Interface mutations in a nanobody designed against Dictyostelium asparagine synthetase

Target sequence, from the probable glutamine-hydrolyzing asparagine synthetase (asns) of Dictyostelium discoideum: CGILAILNSLEEASKLRKKALSLSSRLRHRGPDWNGIYQSSDSILTHERLAIVGLENGAQPLLNEDETIALTVNGEIYNHEKLREDLVATGKHTFKTHSDCEPILHLYEDKGDDFVHMLDGDFAFVVYNKKANSFLAARDPIGVVPLYIGWHKDGSIWFSSEMKAIKDDCYKFQPFPPGHYFSSKTK

Starting binder, a 118-residue nanobody (VHH): EVQLLESGGGEVQPGGSLRLSCAASGFTVSSSWISWYRQAPGKQREWVSSIYSTGRTYYAESVKGRFTISRDNAKNTLYLQMSSLRAEDTAVYYCARGSYTLVGSDYWGQGTLVTVKP

Folding the sequences together gives this model.
Amino acid sequence: CGILAILNSLEEASKLRKKALSLSSRLRHRGPDWNGIYQSSDSILTHERLAIVGLENGAQPLLNEDETIALTVNGEIYNHEKLREDLVATGKHTFKTHSDCEPILHLYEDKGDDFVHMLDGDFAFVVYNKKANSFLAARDPIGVVPLYIGWHKDGSIWFSSEMKAIKDDCYKFQPFPPGHYFSSKTK
Amino acid sequence: EVQLLESGGGEVQPGGSLRLSCAASGFTVSSSWISWYRQAPGKQREWVSSIYSTGRTYYAESVKGRFTISRDNAKNTLYLQMSSLRAEDTAVYYCARGSYTLVGSDYWGQGTLVTVKP
Repeated sequence: CGILAILNSLEEASKLRKKALSLSSRLRHRGPDWNGIYQSSDSILTHERLAIVGLENGAQPLLNEDETIALTVNGEIYNHEKLREDLVATGKHTFKTHSDCEPILHLYEDKGDDFVHMLDGDFAFVVYNKKANSFLAARDPIGVVPLYIGWHKDGSIWFSSEMKAIKDDCYKFQPFPPGHYFSSKTK
Repeated sequence: EVQLLESGGGEVQPGGSLRLSCAASGFTVSSSWISWYRQAPGKQREWVSSIYSTGRTYYAESVKGRFTISRDNAKNTLYLQMSSLRAEDTAVYYCARGSYTLVGSDYWGQGTLVTVKP
């Protein structure tokens, strides 16, 4: 599975989409069984998956109720049942899938940048709020799931599971350090 | 307000042992993953060890087998037991709840200084 996210680009939306789909294809090692895309006027999130999961698992990117928040994620969230129970108890959220990662969407909505510490798991993700024009990317404390961050000359921030999806376009890129997050509020 | 206060550092001979403490307030240590980091003079911070909310523990390769992370939920305190200390372990040690921001400033406490004499 692979993710690619390009946030706050100055590129024209149709050109951005074509570029993102081309770059996302570099993350397919056995040919795609599935791909997904979420786009706003200046941002795009993609997800590549090798196999169809059960009917109760949602396609990615995962979306909140009004589709203003999107999540692209690789990994597993071990404490997802407790997180889901707590989120449902607030009365604020309706879960659309059985994905163990869906709680991330609603935690971002409720807690902004202050939720990554609550996740017991192996993960790399980007969550994006189109309405607020905000995003957050994070990687588990061990670095089990790969993630890279890149900076483009147009000011956009790029995230990918593999360097090959960002190395040709970003003037600076590096492994996303384990146990860290990047918030659009701090750029 | 979330606060983490490090203590227990000091000077030690090579091969010696120290136990660092991280007293937490404003949250329950068992509700979050918590990590130890260290920073030697002129170096970047490096990850040392983490404990997940479920109690799973992880270690950087450089300290594996020598350091043990643990917690006492009744005291709301995290520990780092260090043994077989080496000169390269000299650093200020910090505990942190969850992740640090990649860019910008994080609030770091004062940390606790561990000095391993040559």

Residues are numbered sequentially along each chain, not by an antibody scheme. The site on the target spans helical residues Val116 and His117, loops bearing Tyr78, Asp114, Asp120, Pro141 and Ile142, and a strand from Gly179 to Phe182. The starting binder's CDR1 meets the helix, its CDR2 covers the loops around Asp120 and Pro141, and its CDR3 pairs with the strand through backbone hydrogen bonds. All structures and binding changes here are computed predictions, not experimental observations. Each trial modifies the incumbent, the best design so far, and is compared with it.

Trial 1 makes Trp33Phe in CDR1. The tryptophan lies against target Val116, His117, Pro141 and Gly179 and hydrogen-bonds to the backbone of Val116 and Leu119. The variant's predicted engagement with the target fades sharply, and the mutation is dropped. No reliable bound arrangement emerges, so the contacts cannot explain the loss, though the starting interface may have little stability to spare.

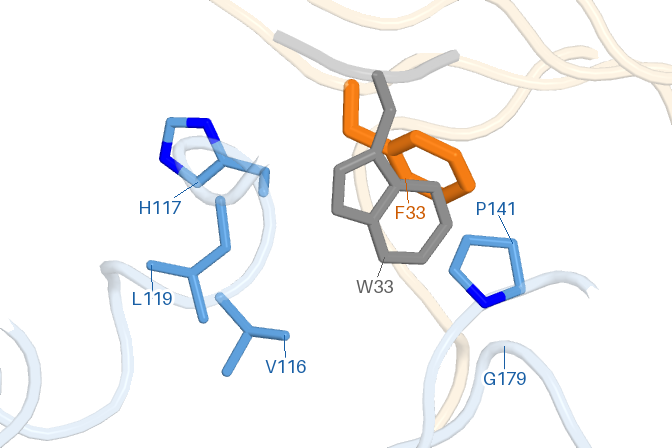
Trp33Phe, with the old side chain in gray, the new one in orange, and target Val116, His117, Leu119, Pro141 and Gly179 in blue. The close-ups each come from a single predicted structure, whose polar contacts are dashed; only those that persist from model to model count as bonds in the text.

Trial 2 makes Ser50Phe+Leu102Tyr. Ser50 in CDR2 has no consistent target contact, while Leu102 in CDR3 nestles among target Ile149, Phe176, Pro177 and Phe182. Against the target, this variant is predicted to perform far worse than the incumbent, and neither mutation is kept. The binder cannot be placed with confidence. Either new ring could crowd the interface, and a hydroxyl may suit the nonpolar patch poorly, but the two effects cannot be separated.

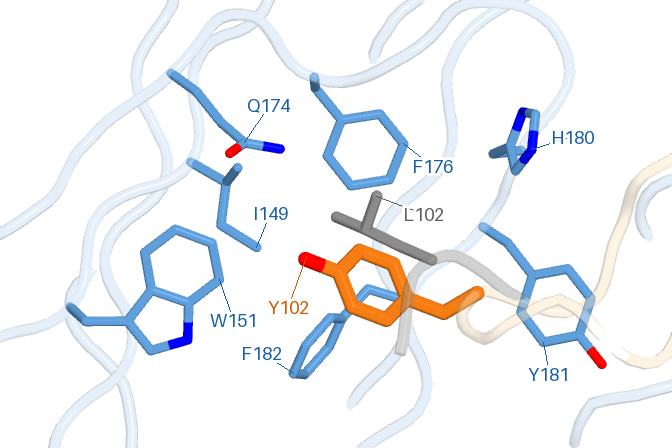
Leu102Tyr, shown with target residues including Ile149, Trp151, Phe176 and Phe182.

Trial 3 makes Arg97Ser at the base of CDR3. The arginine forms a salt bridge with target Asp114 and rests against His117, to which it also hydrogen-bonds. If Arg97Ser goes ahead, the incumbent will probably be the better binder, although this prediction carries some doubt. Arginine stays. The serine only grazes target Gly179, and CDR1 rearranges, with binder Ser32 losing its hold on target His117. Hydrogen bonds appear elsewhere, but they may not compensate for a side chain too short and neutral to pair with Asp114.

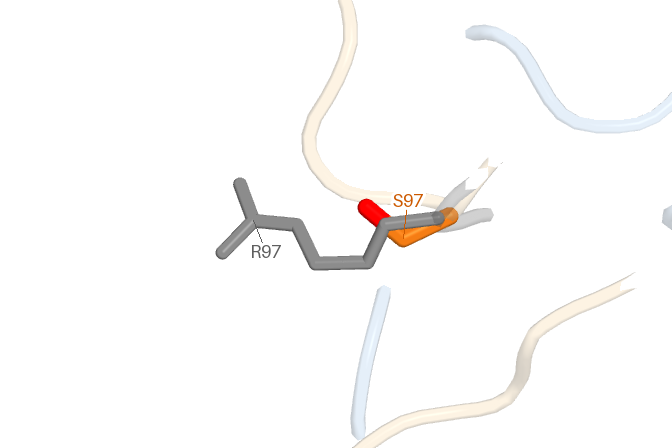
Arg97Ser, with the old binder superimposed on the new pose and no target residue near enough to draw.

Trial 4 makes Ser50Thr+Val103Glu. Ser50 has no lasting partner on the target, and Val103 in CDR3 leans on target Phe182. Should the binder carry both mutations, its affinity is expected to rise greatly, and this variant becomes the incumbent. Thr50 now reaches target Pro141, Glu103 brushes Lys187, and binder Tyr52 gains contact with target Tyr78. The added methyl group may fill a gap beside the proline, and the acid may benefit from the nearby lysine, but neither mutation can be credited alone.

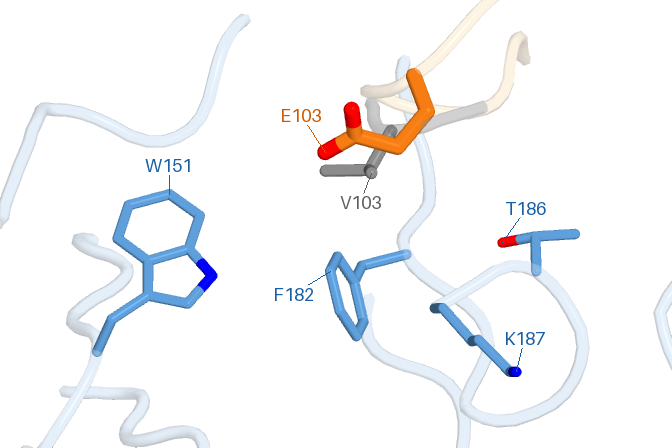
Val103Glu, shown with target Trp151, Phe182, Thr186 and Lys187.

Trial 5 makes Gly98Asn in CDR3, where the glycine has only glancing contact with target His117 and Gly179. The variant's modelled engagement weakens greatly, so glycine is retained. The asparagine merely skims target Pro141, Pro178 and Gly179, while binder Ser32 loses target His117 and binder Trp33 shifts a hydrogen bond from the backbone of Val116 to that of His117. A side chain here plausibly disturbs the seating of CDR1, through its bulk or by restricting the CDR3 backbone.

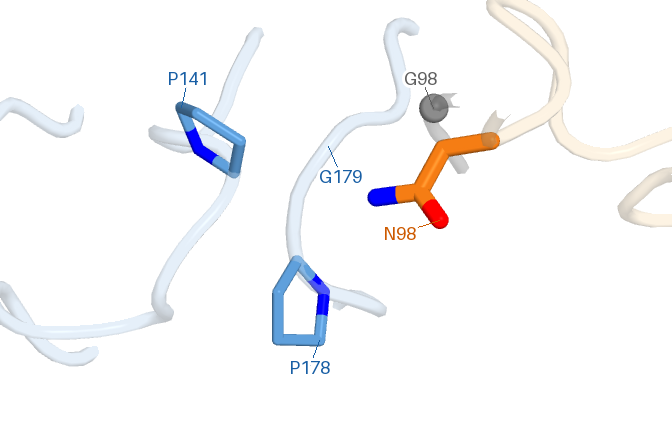
Gly98Asn, with the old binder superimposed on the new pose beside target Pro141, Pro178 and Gly179.

Trial 6 makes Trp33Phe again, now alongside Thr50 and Glu103. The tryptophan has the same contacts as at the start, between the target helix and Pro141. Against the target, the variant is predicted to perform on par with the incumbent, which stays. Phe33 keeps the packing against target His117 and Pro141 and the main-chain hydrogen bond to His117, but loses the bonds to Val116 and Leu119. Binder Arg56 gains a salt bridge with target Asp120. The contrast with trial 1 suggests that an interface better supported elsewhere can tolerate losing the indole.

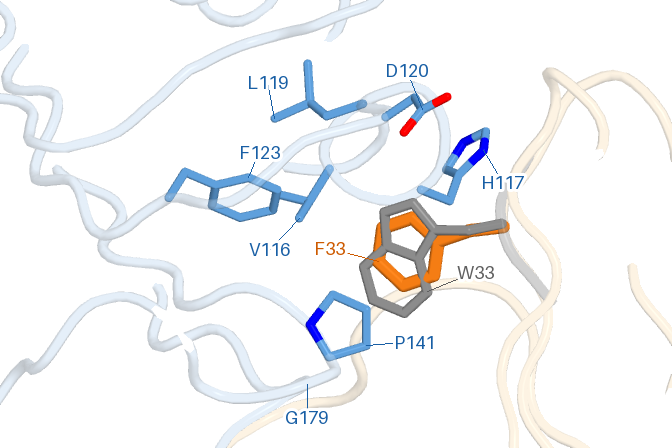
Trp33Phe, shown with target residues including Val116, His117, Leu119, Phe123 and Pro141.

Trial 7 makes Tyr52Ile in CDR2. The tyrosine fits against target Tyr78, Asp120, Gly121 and Pro141 and hydrogen-bonds to the Gly121 backbone. If Tyr52Ile goes ahead, the incumbent is expected to be the better binder by a wide margin, so tyrosine remains. There is no dependable model of the new complex. A short, branched aliphatic side chain presumably replaces neither the flat ring nor the hydroxyl at its tip.

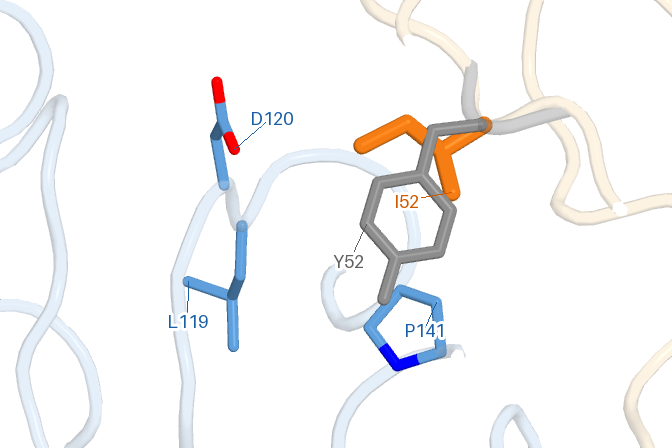
Tyr52Ile, with the old binder superimposed on the new pose beside target Leu119, Asp120 and Pro141.

Trial 8 makes Trp33His, replacing the indole that spans target Val116, His117, Pro141 and Gly179. Should the binder carry Trp33His, its computed affinity will hold about steady, and the incumbent is unchanged. His33 still sits against target His117 and Pro141 and hydrogen-bonds to the backbone of His117 and Leu119. As with phenylalanine, a smaller ring seems sufficient in this background, even a polar one.

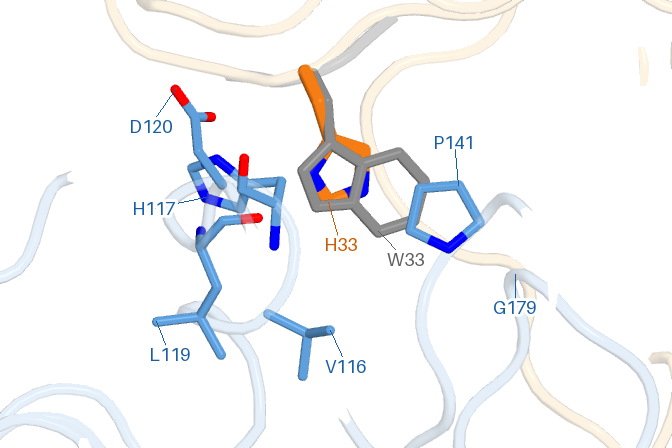
Trp33His, shown with target Val116, His117, Leu119, Asp120, Pro141 and Gly179.

Trial 9 makes Trp33Tyr, exchanging the same tryptophan, which bonds to the target backbone at Val116 and Leu119. The variant's predicted engagement intensifies, and it becomes the incumbent. Tyr33 retains the packing against target His117 and Pro141 and the main-chain bond to His117. These are the contacts phenylalanine makes, and binder Thr50 and Tyr52 actually lose some packing, so the contacts do not explain tyrosine's advantage.

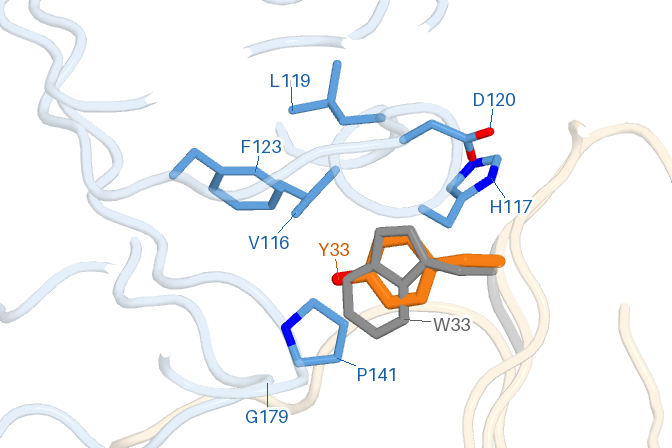
Trp33Tyr, shown with target residues including Val116, His117, Leu119, Phe123 and Pro141.

Trial 10 makes Tyr52His. In the current incumbent, Tyr52 touches target Asp120, Pro141 and Ile142 and still bonds to the Gly121 backbone. Against the target, the variant is predicted to perform far worse than the incumbent and is set aside. Its position on the target is unresolved. Taken with the isoleucine result, this suggests that a ring or nonpolar bulk alone is insufficient, and that tyrosine's length and hydroxyl may both matter.

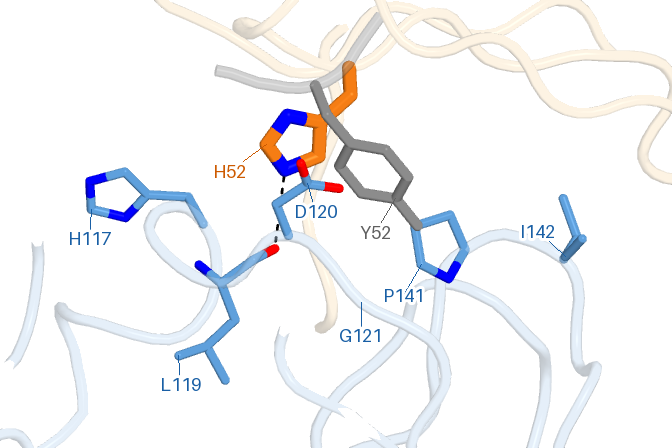
Tyr52His, shown with target residues including Asp120, Gly121, Pro141 and Ile142.

Trial 11 makes Ser99Ala in CDR3, where the serine rests against target His180. If Ser99Ala goes ahead, the incumbent is expected to be outperformed as a binder, so the mutation is carried forward. Ala99 contacts target Val116 and Tyr181 as well as His180, and binder Tyr52 trades target Ile142 for Tyr78. A methyl group probably suits this recess between helix and strand better than a hydroxyl, which is costly to bury without a hydrogen-bond partner.

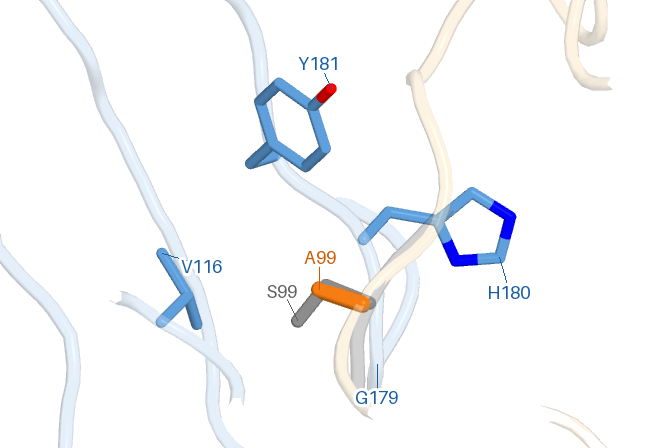
Ser99Ala, shown with target Val116, Gly179, His180 and Tyr181.

Trial 12 makes Ala99Asn, replacing the methyl group that meets target Val116, His180 and Tyr181. Should the binder carry Ala99Asn, its predicted affinity will fall steeply, so alanine stays. Asn99 keeps those neighbors, adds Gly179 and hydrogen-bonds to the target backbone at Arg139 and His180, while binder Tyr52 and Arg56 both lose target Tyr78. The cost of fitting a larger, polar group into the recess may outweigh the new bonds. A longer list of contacts need not mean a better design.

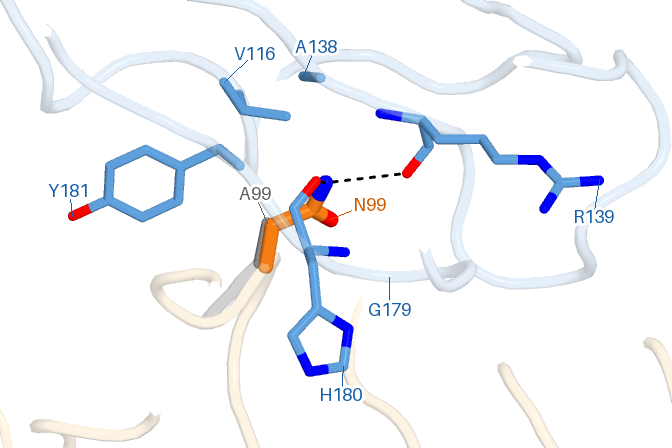
Ala99Asn, shown with target Val116, Ala138, Arg139, Gly179, His180 and Tyr181.

Trial 13 makes Arg97Tyr. The arginine still pairs with target Asp114 and lies against His117. The variant's computed engagement fades severely, and arginine is kept. No trustworthy complex is obtained. Tyrosine, like serine, lacks a positive charge, so loss of the salt bridge is a plausible shared cause, perhaps compounded here by a rigid ring.

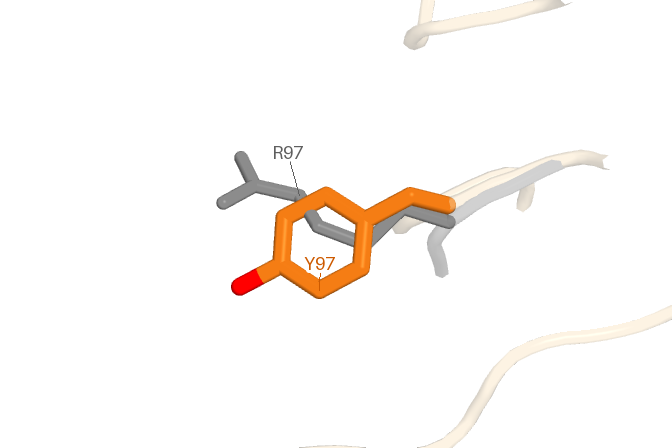
Arg97Tyr, with the old binder superimposed on the new pose and no target residue near enough to draw.

Trial 14 makes Ala99Phe, again at the alanine bordered by target Val116, His180 and Tyr181. Against the target, the variant is predicted to perform far worse than the incumbent, which stands. Phe99 keeps only His180 as a packing partner, and its main chain bonds to target Gly179 and Tyr181, the usual partners of binder Tyr100. In CDR2, Ser53 loses its hydrogen bonds to target Asp120. The ring appears too large for the recess, forcing the binder to shift.

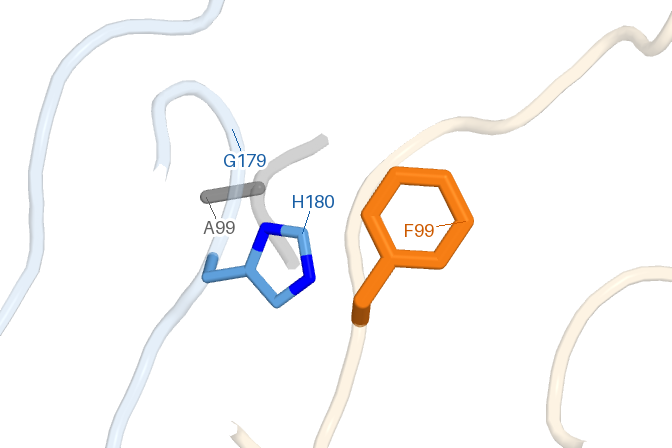
Ala99Phe, with the old binder superimposed on the new pose beside target Gly179 and His180.

The best design overall is the trial 11 variant, which carries Trp33Tyr+Ser50Thr+Ser99Ala+Val103Glu. It is predicted to bind far better than the starting nanobody, and its interface is modelled with confidence.

Final sequence: EVQLLESGGGEVQPGGSLRLSCAASGFTVSSSYISWYRQAPGKQREWVSTIYSTGRTYYAESVKGRFTISRDNAKNTLYLQMSSLRAEDTAVYYCARGAYTLEGSDYWGQGTLVTVKP

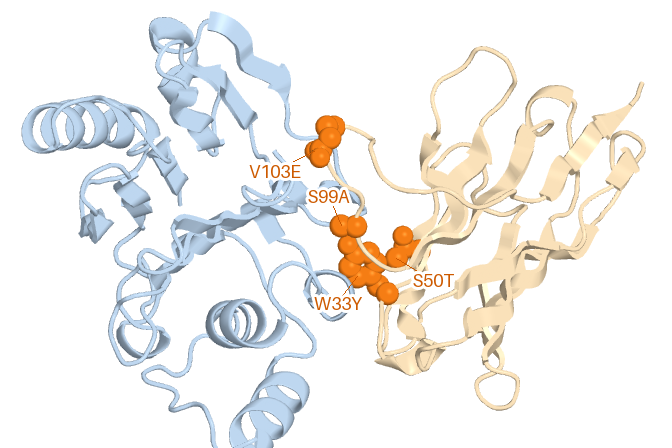
The whole final complex, with the target in pale blue, the binder in pale orange and the side chains that differ from the start as orange spheres.

For this target, the predictions favor a binder that holds the helix, loops and strand together. At the helix, they favor a ring at binder position 33 against target His117 and Pro141, with tyrosine the best of those tried, and Arg97 paired with nearby target Asp114. At the loops, they favor Tyr52 reaching the target Gly121 backbone, beside Ser53 and Thr54, which bond to target Asp120. Along the strand, the main chain of binder Tyr100 and Leu102 pairs with target Gly179 and Tyr181, the leucine side chain covers a nonpolar patch, and a small, nonpolar Ala99 fits next to target Val116. Binder Thr50 and Glu103 are favored as a pair, with the glutamate bonding to target Thr186 in the final model. The predictions disfavor isoleucine or histidine at binder position 52, asparagine in place of Gly98, larger residues at 99, the Ser50Phe+Leu102Tyr combination, and replacing Arg97 with tyrosine or, less certainly, serine.